Student: The target is a DUF411 domain-containing protein from a Gammaproteobacteria bacterium.

Target sequence: MKDRFILILIIGSLLSPTLTYAEFNISHKITVYKNPKCGCCKKWISYLKRKNYDVTTINSNNHSAYKKKFGVPARYASCHTAVIDGYVIEGHVTDRDIQRLLLLRPEGVTGITVPGMLVGTPGMEQGDRRQSYNVLSFDRQGNVKIFSRHKN

Starting binder: MSKEEMIEILKEMQETVVEIVREVDTEEMKEEFKEIFGKGNAKKKRNEVKEELVLIYASLQSAIEILKA

This is the structural model for those sequences.
Amino acid sequence: MKDRFILILIIGSLLSPTLTYAEFNISHKITVYKNPKCGCCKKWISYLKRKNYDVTTINSNNHSAYKKKFGVPARYASCHTAVIDGYVIEGHVTDRDIQRLLLLRPEGVTGITVPGMLVGTPGMEQGDRRQSYNVLSFDRQGNVKIFSRHKN
Amino acid sequence: MSKEEMIEILKEMQETVVEIVREVDTEEMKEEFKEIFGKGNAKKKRNEVKEELVLIYASLQSAIEILKA
């Protein structure tokens, strides 16, 4: 395979040389901030793990401080806040919308949100029941735009 | 060809899609779109290309998930 990459590994991190050609991969490393006892948050994390995300969980009772720090507009908040590749992910967002955000890297966008707790979103499944909803993007000033539409 | 080889090829195609999206966003390519489509239409056209690339990326991901099932 890549014998020269093995030699480079001795000098640095075990991951650095053999993975350099993967720089065009979309990140799957995500940090999730949640209340320690949030059940629907745990289900969303399980969904991400099934989609091969590397999830770090930070439990905190100081929920609103993290949302304010990351610029989540209060009107559009949900039960958990996550950060991936510098973007904020608020609530029960699908893998597909996260990957679309990271692929597009839209100008001026701080993050995306699924406000509230909508039936049929990842971690909120109830059989075949699904609410229609929009995923909203938000900027540093709290302005929102429709990022994607989920019709059911 | 093995299932694992198929998955690796699909992932390489995804990497190529990301590369093209980044290339569309370079200053050189932004200027080229302005020359071709006009200053007021160039961003719309770049976004149209990128949205098609999003669909390709998602389709590749779906195929990978089926093969892994």
């Amino acid at each position: 395979m890549k014998d020269r990459f093995i030699l480079i590994l001795i000098i640095g991190s075990l991951l650095s040389p053999t993975l350099t050609y993967a720089e065009f991969n979309i990140s799957h490393k995500i940090t999730v901030y949640k209340n320690p006892k949030c059940g629907c948050c745990k289900k969303w994390i399980s969904y991400l793990k099934r989609k091969n995300y590397d999830v770090t969980t930070i439990n905190s009772n100081n929920h609103s401080a993290y949302k304010k720090k990351f610029g989540v507009p209060a009107r559009y908040a949900s039960c958990h806040t996550a950060v991936i590749d510098g973007y904020v992910i608020e609530g029960h967002v699908t893998d597909r919308d996260i990957q679309r955000l990271l692929l597009l890297r839209p100008e001026g966008v701080t993050g995306i949100t699924v406000p509230g707790m909508l039936v049929g979103t990842p971690g909120m499944e109830q059989g075949d029941r699904r609410q229609s909803y929009n995923v909203l993007s938000f900027d540093r000033q709290g302005n929102v735009k429709i990022f994607s539409r989920h019709k059911n | 060809m093995s299932k694992e080889e198929m998955i690796e090829i699909l992932k390489e195609m995804q990497e190529t899609v990301v590369e093209i999206v980044r290339e569309v966003d370079t200053e050189e390519m932004k200027e080229e779109f302005k020359e071709i489509f006009g200053k007021g239409n160039a961003k719309k056209k770049r976004n149209e290309v990128k949205e098609e690339l999003v669909l390709i990326y998602a389709s590749l991901q779906s195929a990978i998930e089926i093969l892994k099932a």

Tutor: All structures and binding outcomes here are computed rather than measured.

Student: What is the expected outcome of R22F+S62G in the first round?

Tutor: Binding is likely impaired relative to the start. In the binder's first helix, Arg22 hydrogen-bonds to the backbone of target Leu102 and Leu103. In its third, Ser62 hydrogen-bonds to target Arg96. The variant has no reliable modelled placement. Both mutations remove polar side chains, but neither can be blamed alone.

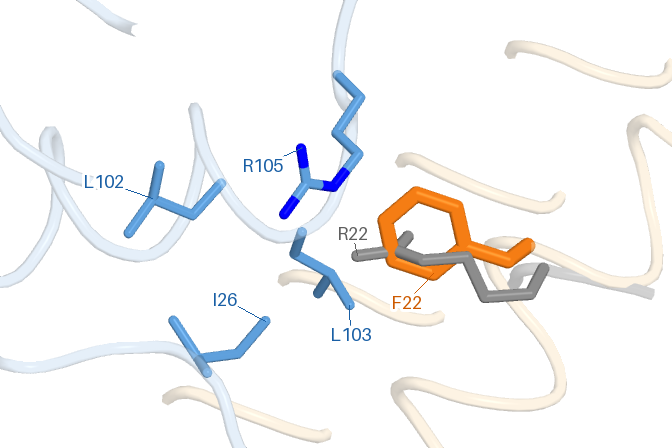
R22F overlaid on the earlier pose near Ile26, Leu102, Leu103 and Arg105, with the old side chain gray, the new one orange and target residues blue. Dashes in these pictures mark polar contacts in a single prediction; the text follows the consensus of the predictions, so the two can differ.

Student: Does E51Y impair binding?

Tutor: Yes, it is predicted to. Glu51, in the third helix, forms a salt bridge with target Arg100. Tyrosine is neutral and bulkier, and either difference might matter, but the variant's position is too uncertain to tell.

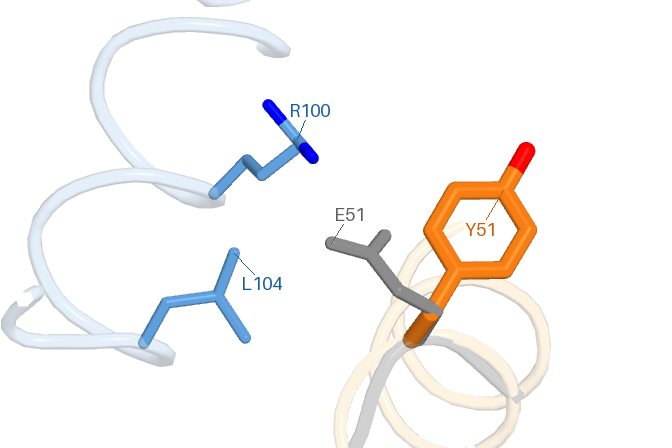
E51Y overlaid on the earlier pose near target Arg100 and Leu104.

Student: Could V21F+D25W cost the binder some grip?

Tutor: Yes, the predicted grip loosens, and no dependable binding arrangement emerges. In the first helix, Val21 rests against target Leu103, while Asp25 has no consistent partner. The large rings may crowd the interface, though their effects cannot be separated. The start remains the running best.

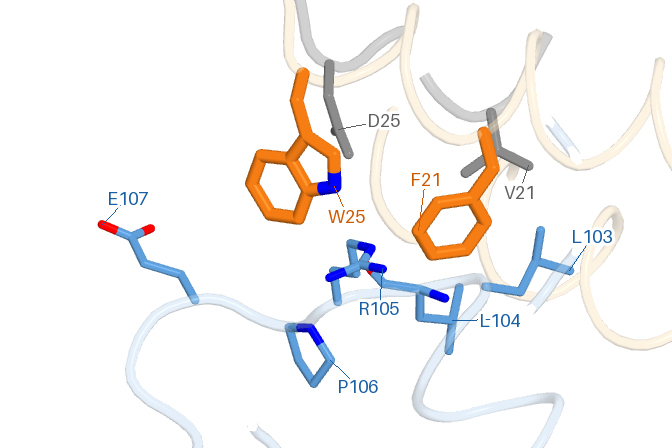
V21F+D25W overlaid on the earlier pose near target Leu103 through Glu107.

Student: What should we expect from E19M?

Tutor: Binding likely improves. Position 19, in the first helix, lies against target Phe24 both before and after. Flexible, nonpolar methionine plausibly suits that aromatic ring better than a charged carboxylate does. E19M is carried forward.

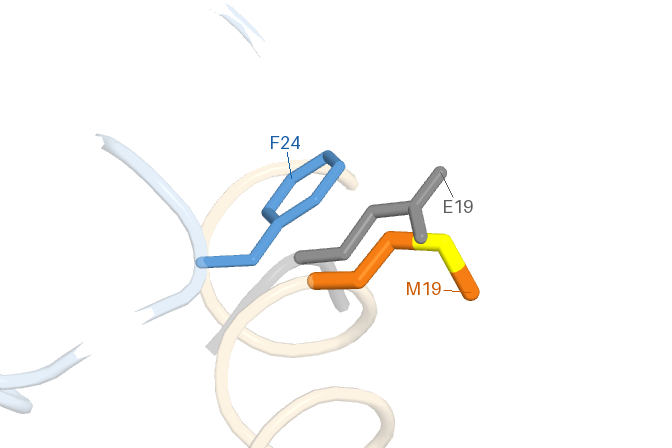
E19M beside target Phe24.

Student: Does S62D weaken binding?

Tutor: No, predicted binding improves. The binder's serine hydrogen bond to target Arg96 becomes an aspartate salt bridge. The added charge attraction probably explains the gain, and S62D joins the running best.

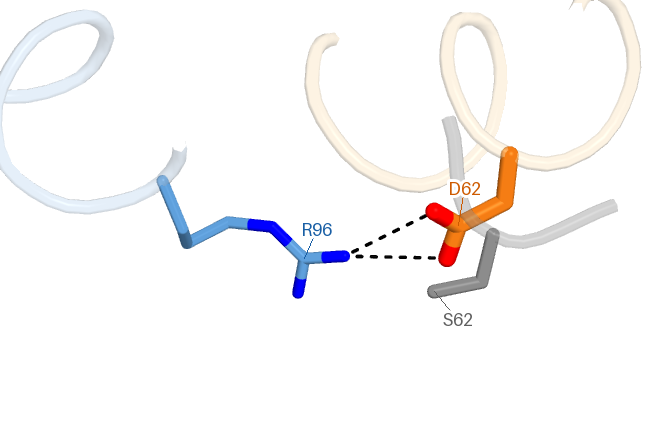
S62D beside target Arg96.

Student: Could Q61H loosen the hold?

Tutor: Yes, the modelled hold loosens. Gln61, in the third helix, only grazes target Gln99. Histidine instead hydrogen-bonds to target Asp95, and binder Glu65 no longer sits near that like-charged aspartate. Both changes look helpful, so the contacts do not explain the result. Gln61 stays.

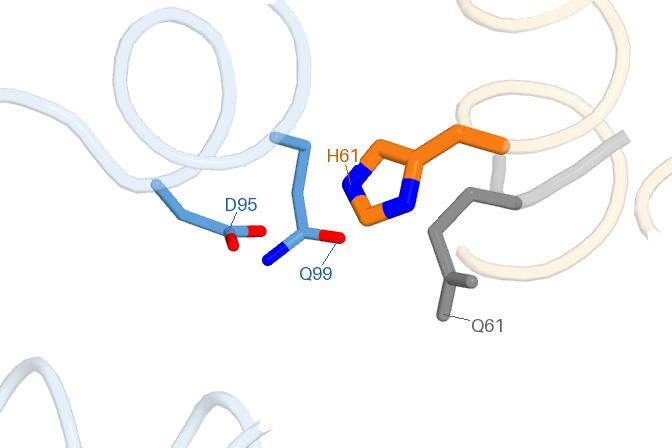
Q61H near target Asp95 and Gln99.

Student: How is Y57N expected to compare with the running best?

Tutor: Binding is likely impaired. From the third helix, Tyr57 reaches across target Ile26, Gln99 and Leu103. Asparagine retains only the Leu103 contact, suggesting that a short polar side chain cannot cover this largely hydrophobic patch. Tyr57 stays.

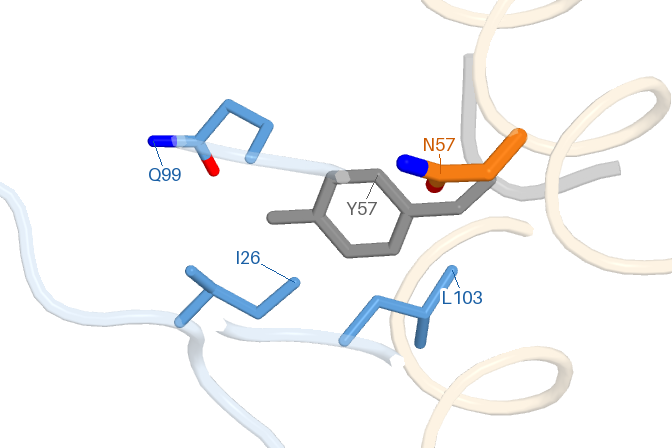
Y57N near target Ile26, Gln99 and Leu103.

Student: Does E15S harm binding?

Tutor: No, it is predicted to help. Glu15, in the first helix, leans on target Tyr21 and Asn25, whereas serine hydrogen-bonds to Asn25. A small, neutral polar group may fit here more easily than a long, charged one. E15S is kept.

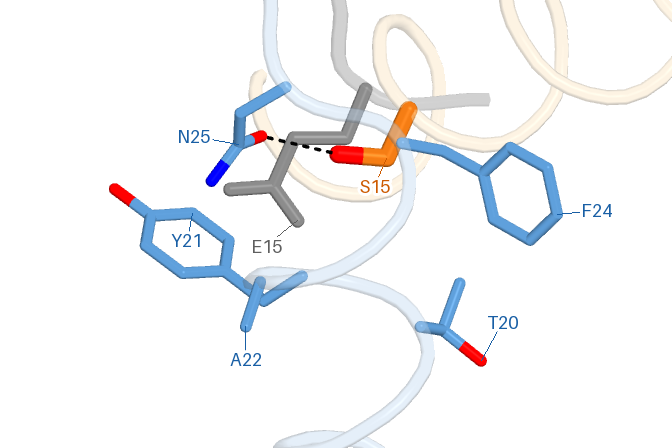
E15S beside the target stretch from Thr20 to Asn25.

Student: Could E32L cost any grip?

Tutor: No, the predicted grip stays about the same. Position 32 is in the second helix, where neither glutamate nor leucine engages the target consistently, which probably explains the indifference. The running best is unchanged.

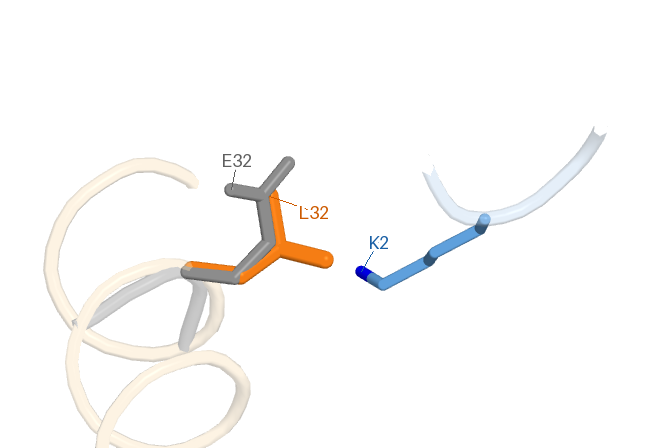
E32L near target Lys2, with the old binder overlaid on the new pose.

Student: What is the forecast for A58L+Q61Y?

Tutor: Binding likely improves by a large margin. Both sit in the third helix. Ala58 touches target Arg96, and leucine extends that contact to Arg100. Gln61 has no regular partner in the running best, but tyrosine hydrogen-bonds to target Asp95 and lies against Asp95, Arg96 and Gln99. The larger side chains plausibly cover the nonpolar stems of these polar residues.

The binder also shifts. Its Lys43 gains a salt bridge to target Glu107, Lys50 a hydrogen bond to the Leu104 backbone, and Tyr57 one to Gln99. Binder Glu65 moves clear of Asp95, while Arg22 loses its packing against Arg105 and Glu51 its bridge to Arg100. That bridge is apparently dispensable in this pose. Both mutations are carried forward, and neither gets sole credit.

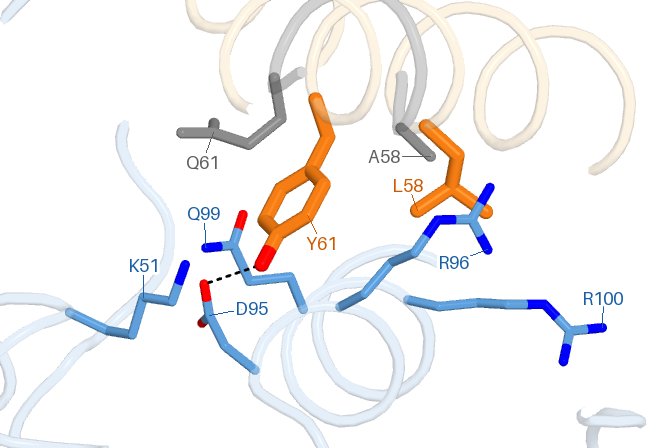
A58L+Q61Y near target Lys51, Asp95, Arg96, Gln99 and Arg100.

Student: Does V21A+V54A impair binding?

Tutor: No, computed binding improves. Ala21 still touches target Leu103. In the third helix, Val54 contacts target Arg100, Leu103 and Leu104, while alanine keeps only Leu104. Elsewhere, binder Arg22 again rests against Arg105, Glu51 regains its bridge to Arg100, and Lys30 pairs with Glu107. Less bulk may let the helices settle more comfortably, though only the pair is tested. Both alanines enter the running best.

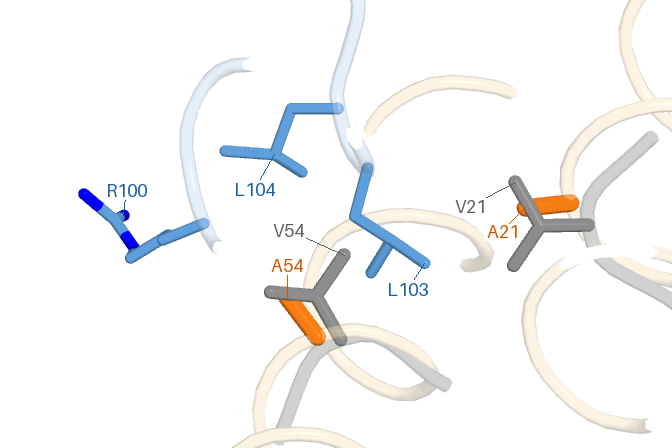
V21A+V54A near target Arg100, Leu103 and Leu104.

Student: Could Y61E+D62Y weaken the grip?

Tutor: Yes, the predicted grip is far weaker. Glu61 keeps none of tyrosine's contacts with target Asp95, Arg96 and Gln99. Tyr62 merely brushes Arg96, where aspartate made a salt bridge. Binder Leu58 also loses Arg100, and Glu65 is again near Asp95. The ring and the acid seem to need their particular places, though the loss cannot be divided between them. Neither mutation is kept.

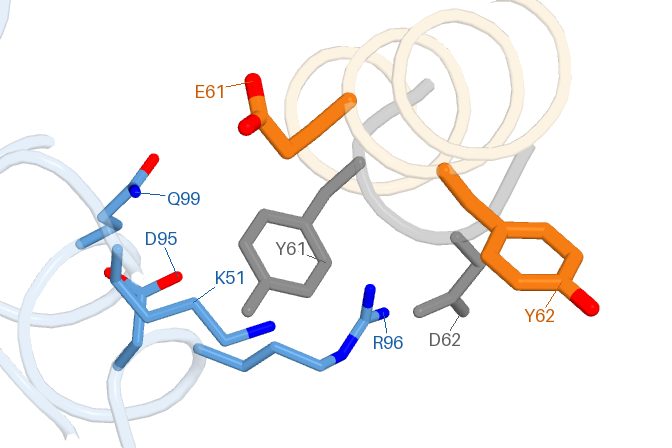
Y61E+D62Y near target Lys51, Asp95, Arg96 and Gln99.

Student: What outcome is expected for I9V?

Tutor: Binding is likely comparable to the running best. Neither residue at this first-helix position has a lasting target contact, so removing a methyl group presumably matters little. Ile9 stays.

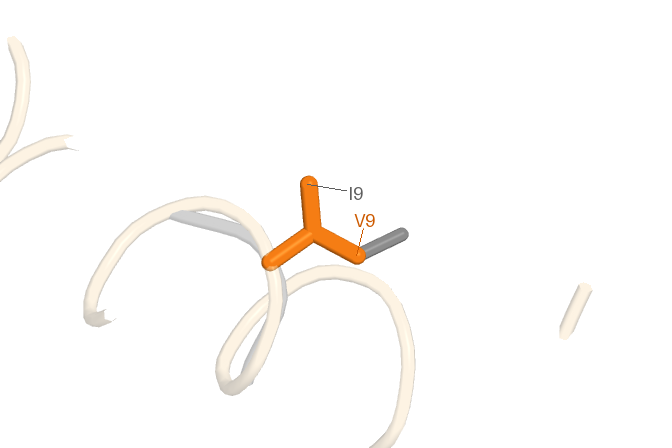
I9V, with no target residue close enough to be drawn.

Student: Does Y57F impair binding?

Tutor: No, predicted binding is left intact. Phenylalanine loses tyrosine's hydrogen bond to target Gln99 but still covers Ile26, Gln99 and Leu103. Binder Ser15 also picks up a hydrogen bond to target Asn25. Together with Y57N, this suggests that the ring matters more than the hydroxyl. The running best keeps Tyr57.

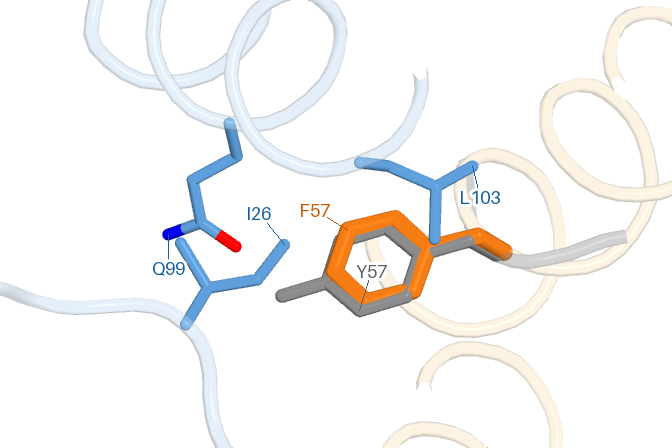
Y57F near target Ile26, Gln99 and Leu103.

Student: Could R22H+K43G cost some grip?

Tutor: Yes, the modelled grip slackens. Histidine touches target Phe24 but gives up arginine's backbone hydrogen bonds to Leu102 and Leu103 and its contact with Arg105. Glycine removes Lys43's packing and salt bridge with target Glu107. Binder Lys30 loses its bridge there too, although Lys50 gains packing against Leu104. Losses at either site could be responsible, and the pair is dropped.

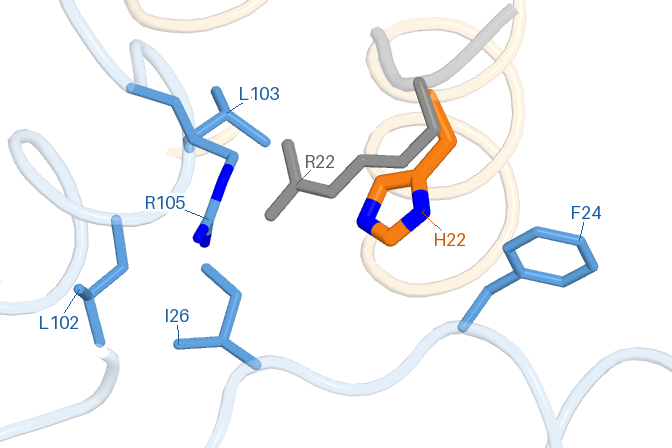
R22H near target Phe24, Ile26, Leu102, Leu103 and Arg105.

Student: What is expected of R22W?

Tutor: Binding is likely comparable. Tryptophan, whose ring NH can donate a hydrogen bond, preserves the bonding to the backbone at target Leu102 and Leu103. It still lies against Arg105, without arginine's like charge, and also touches Phe24. This suggests that reaching the backbone with a donor matters more than positive charge. With no clear gain, Arg22 stays.

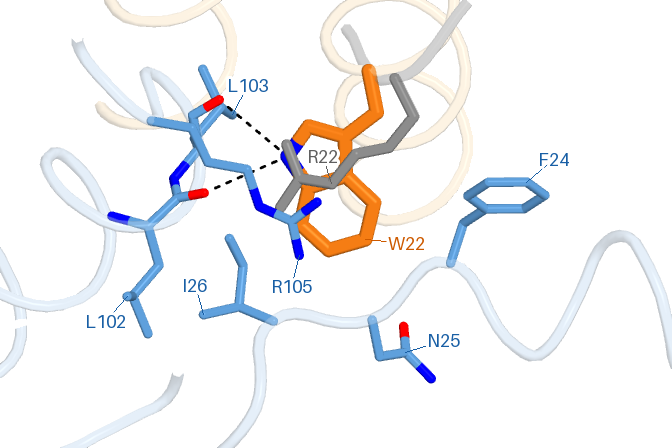
R22W near target Phe24, Asn25, Ile26, Leu102, Leu103 and Arg105.

Student: Which design is best overall?

Tutor: The one carrying E15S+E19M+V21A+V54A+A58L+Q61Y+S62D. Its interface is confidently modelled, and it is predicted to bind far better than the start.

Final binder: MSKEEMIEILKEMQSTVVMIAREVDTEEMKEEFKEIFGKGNAKKKRNEVKEELALIYLSLYDAIEILKA

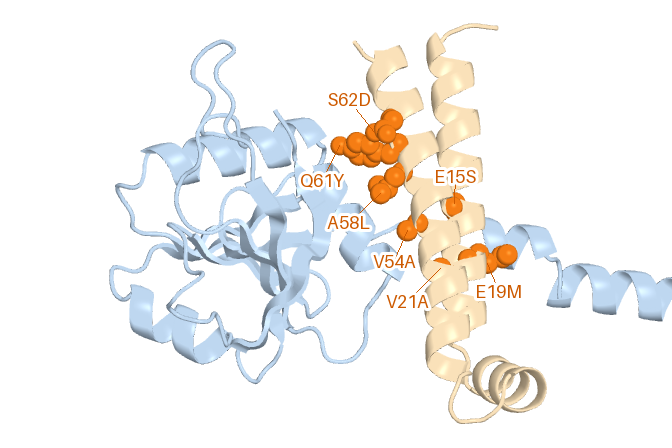
The whole final complex, with the target pale blue, the binder pale orange and side chains that differ from the start as orange spheres.

Student: What does this target want from a binder?

Tutor: The predictions favor nonpolar cover over target Phe24, Ile26 and Leu103, supplied by binder Val18, Met19 and an aromatic ring at 57. They favor small residues at 21 and 54, judged as a pair, facing target Leu103 and Leu104. Binder position 22 appears to need a long hydrogen-bond donor, arginine or tryptophan, for the backbone at Leu102 and Leu103. Small, polar serine suits position 15, bonding to the target Tyr21 backbone in the final model.

Along the target helix from Asp95 to Arg100, they favor binder Leu58 and Tyr61 together, with aspartate at 62 facing Arg96. Other opposite charges complete the modelled interface: binder Glu51 with target Arg100, Glu65 with Lys51, and Lys30 and Lys43 with Glu107.

The predictions argue against tyrosine at 51, histidine at 61 and asparagine at 57. They also disfavor, as pairs, large rings at 21 and 25, exchanging the ring and acid at 61 and 62, and removing the donor reach at 22 along with the side chain at 43 or 62. The mutations at 9 and 32, which make no regular target contact, change little.